# A helical minibinder against a SnoaL-like protein

Our target was a SnoaL-like domain-containing protein from the Terrabacteria group.

Target sequence: MSVNLEIFYAYNNGLITGDFPAVFETMADDIIWHQPGQHSNSGTVVGKEALGAHLAQFSEKTNGTFKVLTNWVSENIDLVAANVTFVGTRPDGEELNMNGIDLFRMDDGKIKEVWLFSSDQAVEDAFWG

The site lay mostly on the target's strands, which offered greasy side chains such as Leu79, Ile101, Leu103, Trp115 and Phe117, with polar residues like Gln38 and Asp78 in nearby loops. The binder had 63 residues in three helices.

Starting sequence: SEKQLAWYKETAETLRKLAKERGMLEDYEKAKRGEGDIEIFVISAPLLKAEEQVEKLEKELAQ

Every structure and binding outcome here came from prediction, not measurement. Each mutant was built on the best design so far, the incumbent. Throughout, substituted residues belong to the binder, and the partners they touched belong to the target.

## 1. L18F+A45M

Let's begin with Leu18, on helix 1, which rested against Arg105 and Trp115, and Ala45, on helix 3, which only grazed Ile101. With L18F+A45M, the binder was predicted to fall far short of the incumbent. No reliable pose emerged. Both side chains had grown, so crowding was a plausible cause.

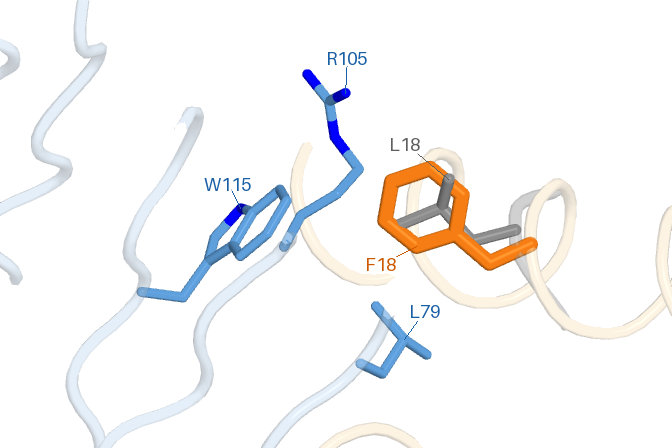
L18F beside the target's Arg105 and Trp115, with the old side chain gray, the new one orange and target residues blue. Each close-up shows one of several predicted models, with close polar atoms joined by dashes; the description keeps to bonds found in a majority of the models.

## 2. I40G+K49M

On helix 3, Ile40 had no lasting partner, while Lys49 lay on Phe117 and hydrogen-bonded to the Ser118 backbone. I40G+K49M produced a predicted gain in binding and became the incumbent. Gly40 stayed uninvolved, while Met49 gave up the hydrogen bond and covered Ile101 and Phe117, a patch that probably suited an uncharged chain. The binder's Ile38 also reached Trp72 and Ser74, so the gain may have been shared.

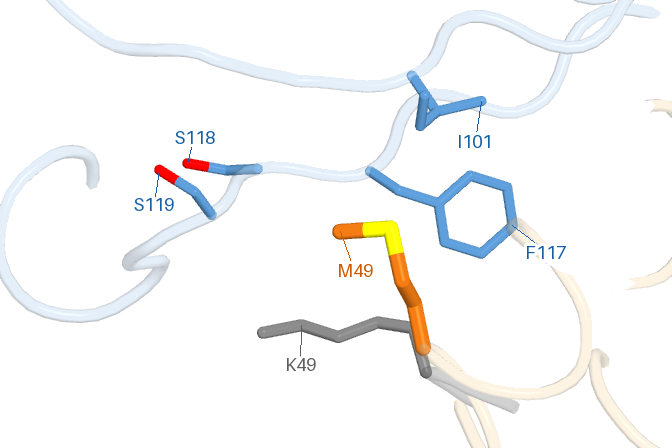
K49M with the target's Ile101, Phe117 and Ser118.

## 3. L15Y+L18V

Back on helix 1, Leu15 sat against Leu103 and Trp115, and Leu18 against Trp115. L15Y+L18V greatly weakened the modelled association. Tyr15 kept those partners and added Leu79, but Val18 left Trp115 and merely brushed Leu79. The binder's Ser1 also lost its hydrogen bond to Gln38. Perhaps one larger and one shorter side chain seated the helix less well than two leucines.

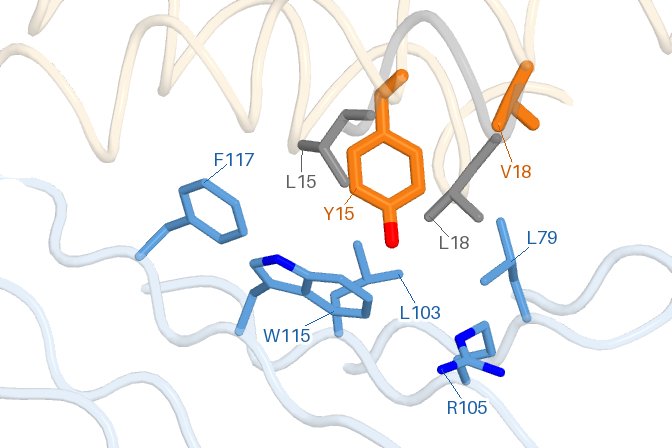
L15Y+L18V among the target's Leu79, Leu103 and Trp115.

## 4. V42K+M49F

Val42, on helix 3, touched Asn76, Leu79, Val80 and Ala81, and Met49 covered Ile101 and Phe117. With V42K+M49F, the binder's predicted hold tightened, making this the incumbent. Lys42 reached Trp72 and Ser74, while Phe49 met Phe117, Ser118 and Ser119. The binder's Glu39 gained a hydrogen bond to Ser74, and its Trp7 reached Phe117. A lysine stem along tryptophan and aromatic rings around Phe117 could both have helped.

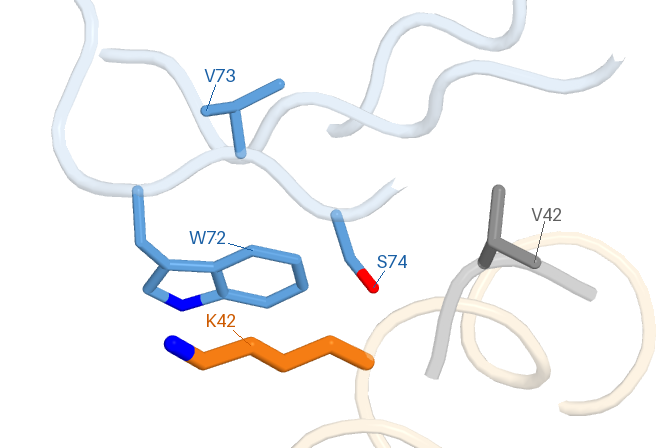
V42K by the target's Trp72 and Ser74, with the old binder overlaid on the new pose.

## 5. M24I+K42A

Met24, on helix 2, leaned on Asn76 and Leu79, and Lys42 on Trp72 and Ser74. Predicted binding after M24I+K42A was reduced. Ile24 found no consistent partner. Ala42 settled by Glu75, Asn76, Leu79 and Val80, and the binder's Glu39 lost its bond to Ser74. Both positions had presumably benefited from a longer reach.

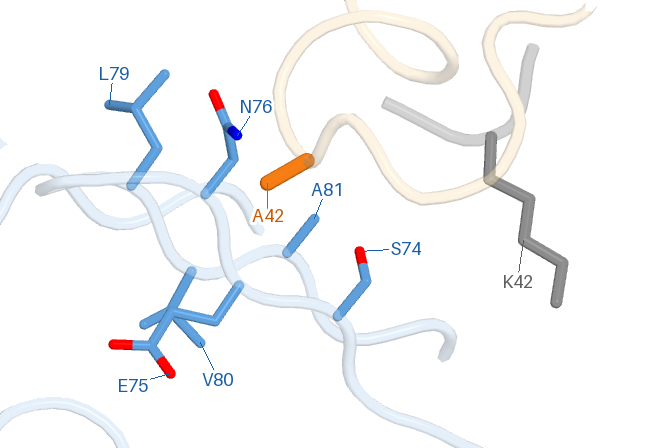
K42A near the target's Glu75, Asn76, Leu79 and Val80, with the old binder overlaid on the new pose.

## 6. K3I+G40I

Lys3, early in helix 1, hardly met Gln38, and Gly40 had no regular partner. The K3I+G40I mutant outperformed the incumbent in the prediction and replaced it. Ile3 now nestled against Gln38, while the restored Ile40 still stayed clear of the target. The added packing may have helped, but so may removing a flexible glycine from helix 3.

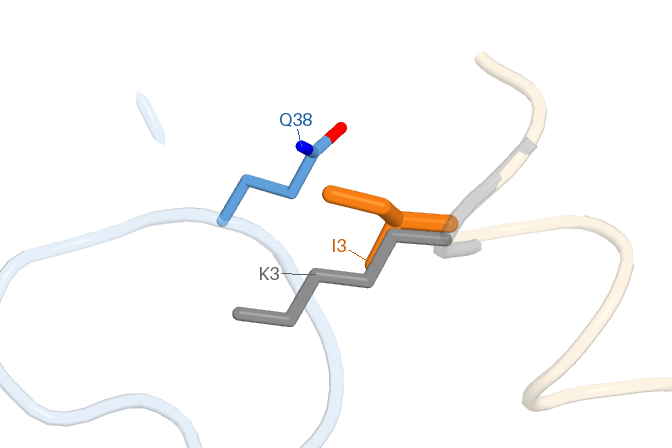
K3I beside the target's Gln38.

## 7. K42M+L48M

Lys42 still lay against Trp72 and Ser74, while Leu48, further along helix 3, made no sustained contact. K42M+L48M produced a large loss in computed binding. Met48 remained uninvolved, and Met42 kept the lysine's partners while adding Ala81, Asn83 and Ile101. The binder's Pro46 slipped off Ala81 and its Phe49 off Ser119, but the contacts did not really explain so large a drop.

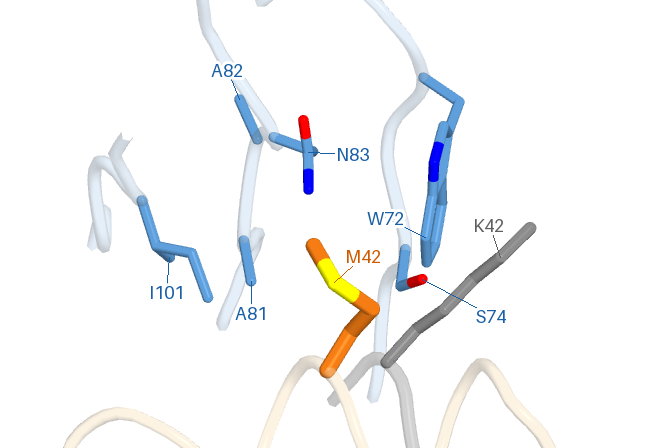
K42M among the target's Trp72, Ser74, Ala81, Asn83 and Ile101.

## 8. R22Y+E39L

Now consider two charged residues. Arg22, on helix 1, lay along Ile77 and Leu79 and formed a salt bridge with Asp78; Glu39, on helix 3, hydrogen-bonded to Ser74. R22Y+E39L sharply weakened the predicted association, leaving no trustworthy pose. Tyrosine could not supply the charge, nor leucine the hydrogen bond, and either loss might have mattered.

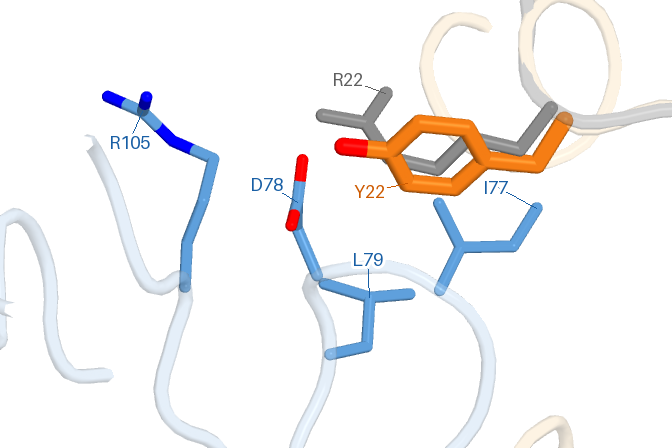
R22Y near the target's Ile77, Asp78 and Leu79.

## 9. I3E+F49M

Ile3 rested on Gln38, and Phe49 on Phe117 and Ser119. With I3E+F49M, the modelled hold loosened. Glu3 only skimmed Gln38, Met49 returned to Ile101 and Phe117, and the binder's Trp7 lost Phe117. That Trp7 contact had arrived along with Phe49, hinting that the rings worked together, though Glu3 could also have been responsible.

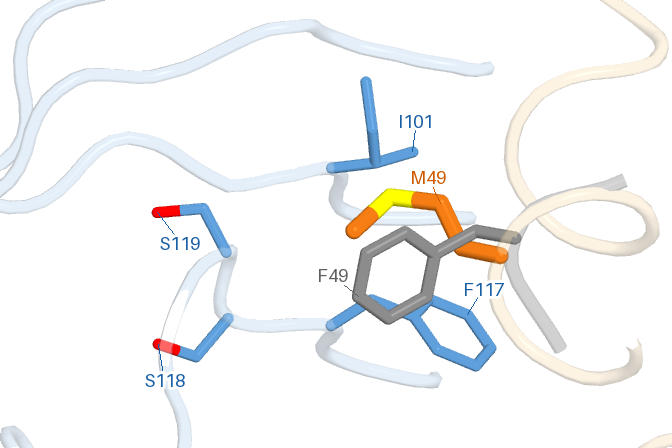
F49M with the target's Ile101, Phe117 and Ser119.

## 10. I43Y+P46Y

In the middle of helix 3, Ile43 touched Glu75, Asn76 and Leu79, while Pro46 sat among Ala81, Ile101, Leu103 and Phe117. Computed binding after I43Y+P46Y was greatly reduced, and the binder found no convincing placement. The tyrosines were probably too bulky for a helix lying so close to the strands.

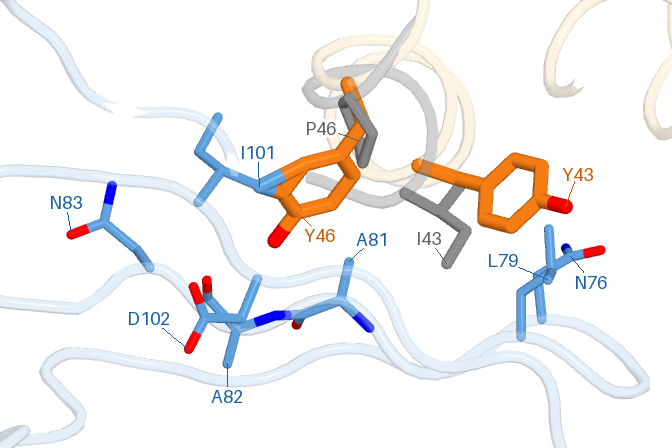
I43Y+P46Y near the target's Asn76, Leu79, Ala81 and Ile101.

## 11. R22M+P46V

Arg22 paired with Asp78, and Pro46 occupied the hydrophobic patch around Ile101 and Leu103. The R22M+P46V mutant was predicted to underperform the incumbent badly, with no dependable pose. Methionine offered length without charge. Valine was close to proline in size, so bulk alone was an unlikely explanation; the missing salt bridge or proline's particular shape may have counted.

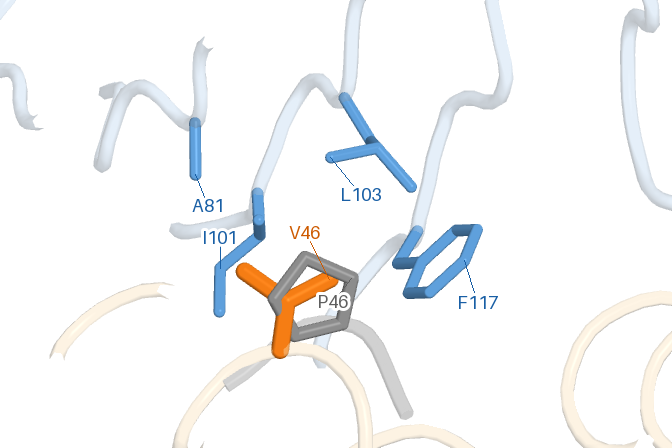
P46V among the target's Ala81, Ile101, Leu103 and Phe117.

## 12. W7V+T14Y

On helix 1, Trp7 spanned Pro36 and Phe117, while Thr14 just brushed Trp115. W7V+T14Y produced a steep loss in predicted binding, and the pose became uncertain. Valine presumably could not cover what the broad indole ring had, and Tyr14 may have added crowding.

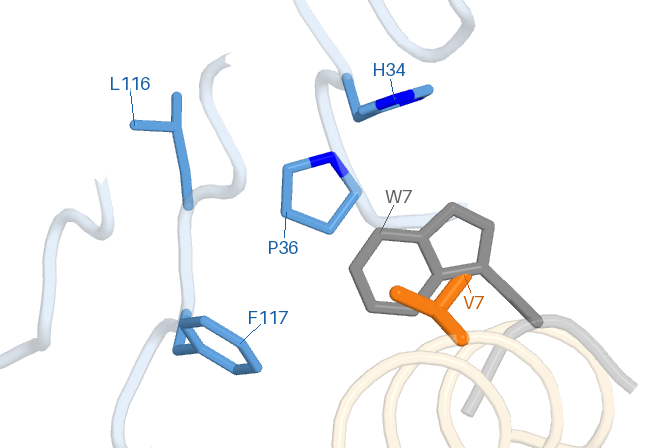
W7V near the target's Pro36 and Phe117.

## 13. A45G+F49E

Ala45 lightly touched Trp72 and Ile101, and Phe49 lay against Phe117 and Ser119. A45G+F49E weakened the modelled association severely, leaving no credible pose. Glutamate put a negative charge where a ring had packed, and glycine may have destabilized helix 3.

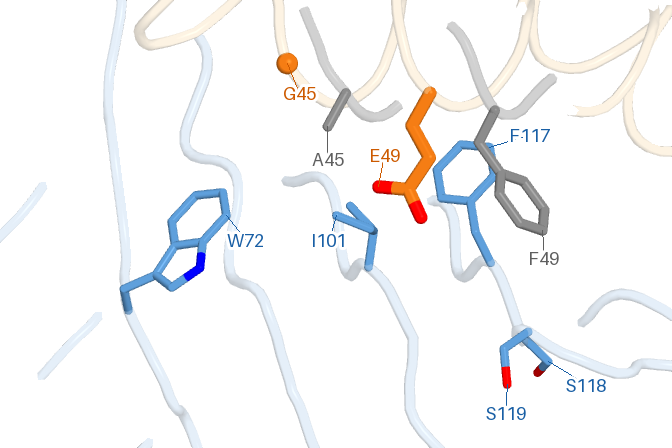
A45G+F49E near the target's Trp72, Ile101, Phe117 and Ser119.

## 14. Q4I+W7Y

Gln4, on helix 1, met Gln38, and Trp7 bridged Pro36 and Phe117. With Q4I+W7Y, the predicted hold slackened. Ile4 touched Gly37 and Gln38. Tyr7 lay on His34 and Pro36 and hydrogen-bonded to the His34 backbone, but no longer reached Phe117. The new bond may not have repaid the lost aromatic packing.

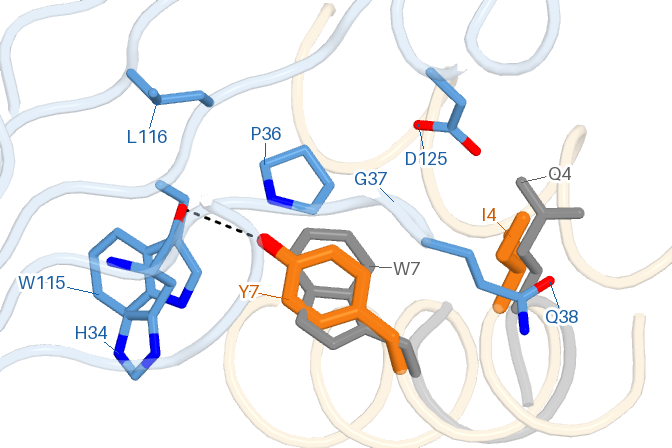
Q4I+W7Y with the target's His34, Pro36, Gly37 and Gln38.

## 15. L15E+I43E

Leu15 sat on Leu103 and Trp115, and Ile43 on Glu75, Asn76 and Leu79. Predicted binding after L15E+I43E fell heavily, with no reliable pose. Burying carboxylates against greasy side chains was probably costly, and the target's Glu75 may have repelled Glu43.

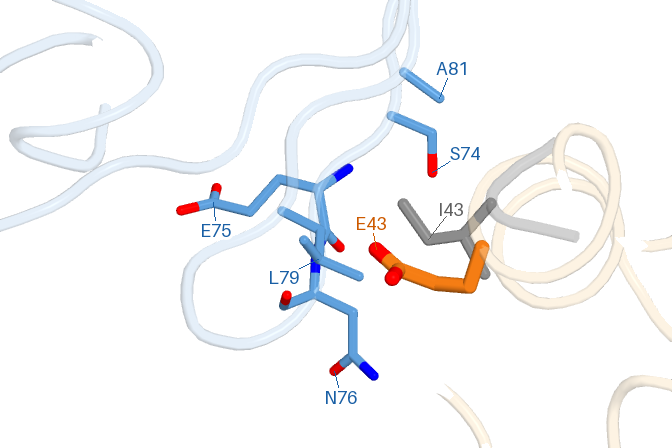
I43E near the target's Glu75, Asn76 and Leu79, with the mutant overlaid on the earlier design's pose.

## 16. Y8S+P46F

Tyr8, on helix 1, made glancing contact with Phe117 and Gln121, while Pro46 nestled among Ala81, Ile101, Leu103 and Phe117. The Y8S+P46F mutant trailed far behind the incumbent in the prediction and had no settled pose. Since Tyr8 had been so lightly engaged, a poor fit at position 46 seemed the likelier cause.

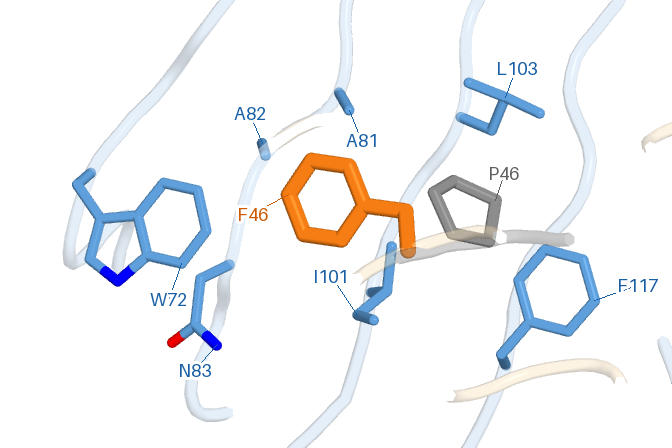
P46F among the target's Ala81, Ile101, Leu103 and Phe117.

## What this target wanted

The best design was mutant 6, which differed from the start by K3I+V42K+K49F. It had a confidently modelled interface and was predicted to bind far better than the starting design.

Final sequence: SEIQLAWYKETAETLRKLAKERGMLEDYEKAKRGEGDIEIFKISAPLLFAEEQVEKLEKELAQ

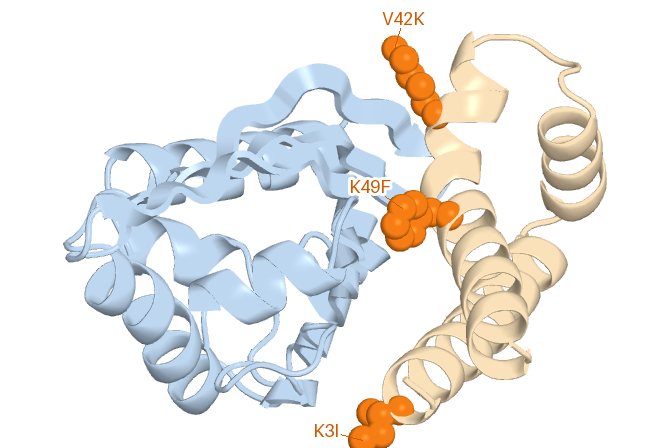
The final complex, with the target pale blue, the binder pale orange and side chains differing from the start as orange spheres.

So what should you take away? Substitutions always came in pairs, so each preference was an inference. The predictions favored a closely fitted hydrophobic center: the binder's Leu15 and Leu18 against Trp115, Ile43 against Leu79, and compact Pro46 among Ala81, Ile101, Leu103 and Phe117. They also favored large aromatics at binder positions 7 and 49, both meeting the target's Phe117.

Around that center, they favored a positive Arg22 for the target's Asp78, a hydrogen-bonding Glu39 for Ser74, and a long, polar-tipped Lys42 along Trp72. Flexible Met24 by Leu79 and nonpolar Ile3 on Gln38 completed the picture.

The predictions argued against putting glutamate on the hydrophobic face, forcing rings into binder positions 15, 18, 43 or 46, shrinking Trp7, or replacing Arg22 or Pro46. And as Met42 showed, touching more of the target did not guarantee better predicted binding.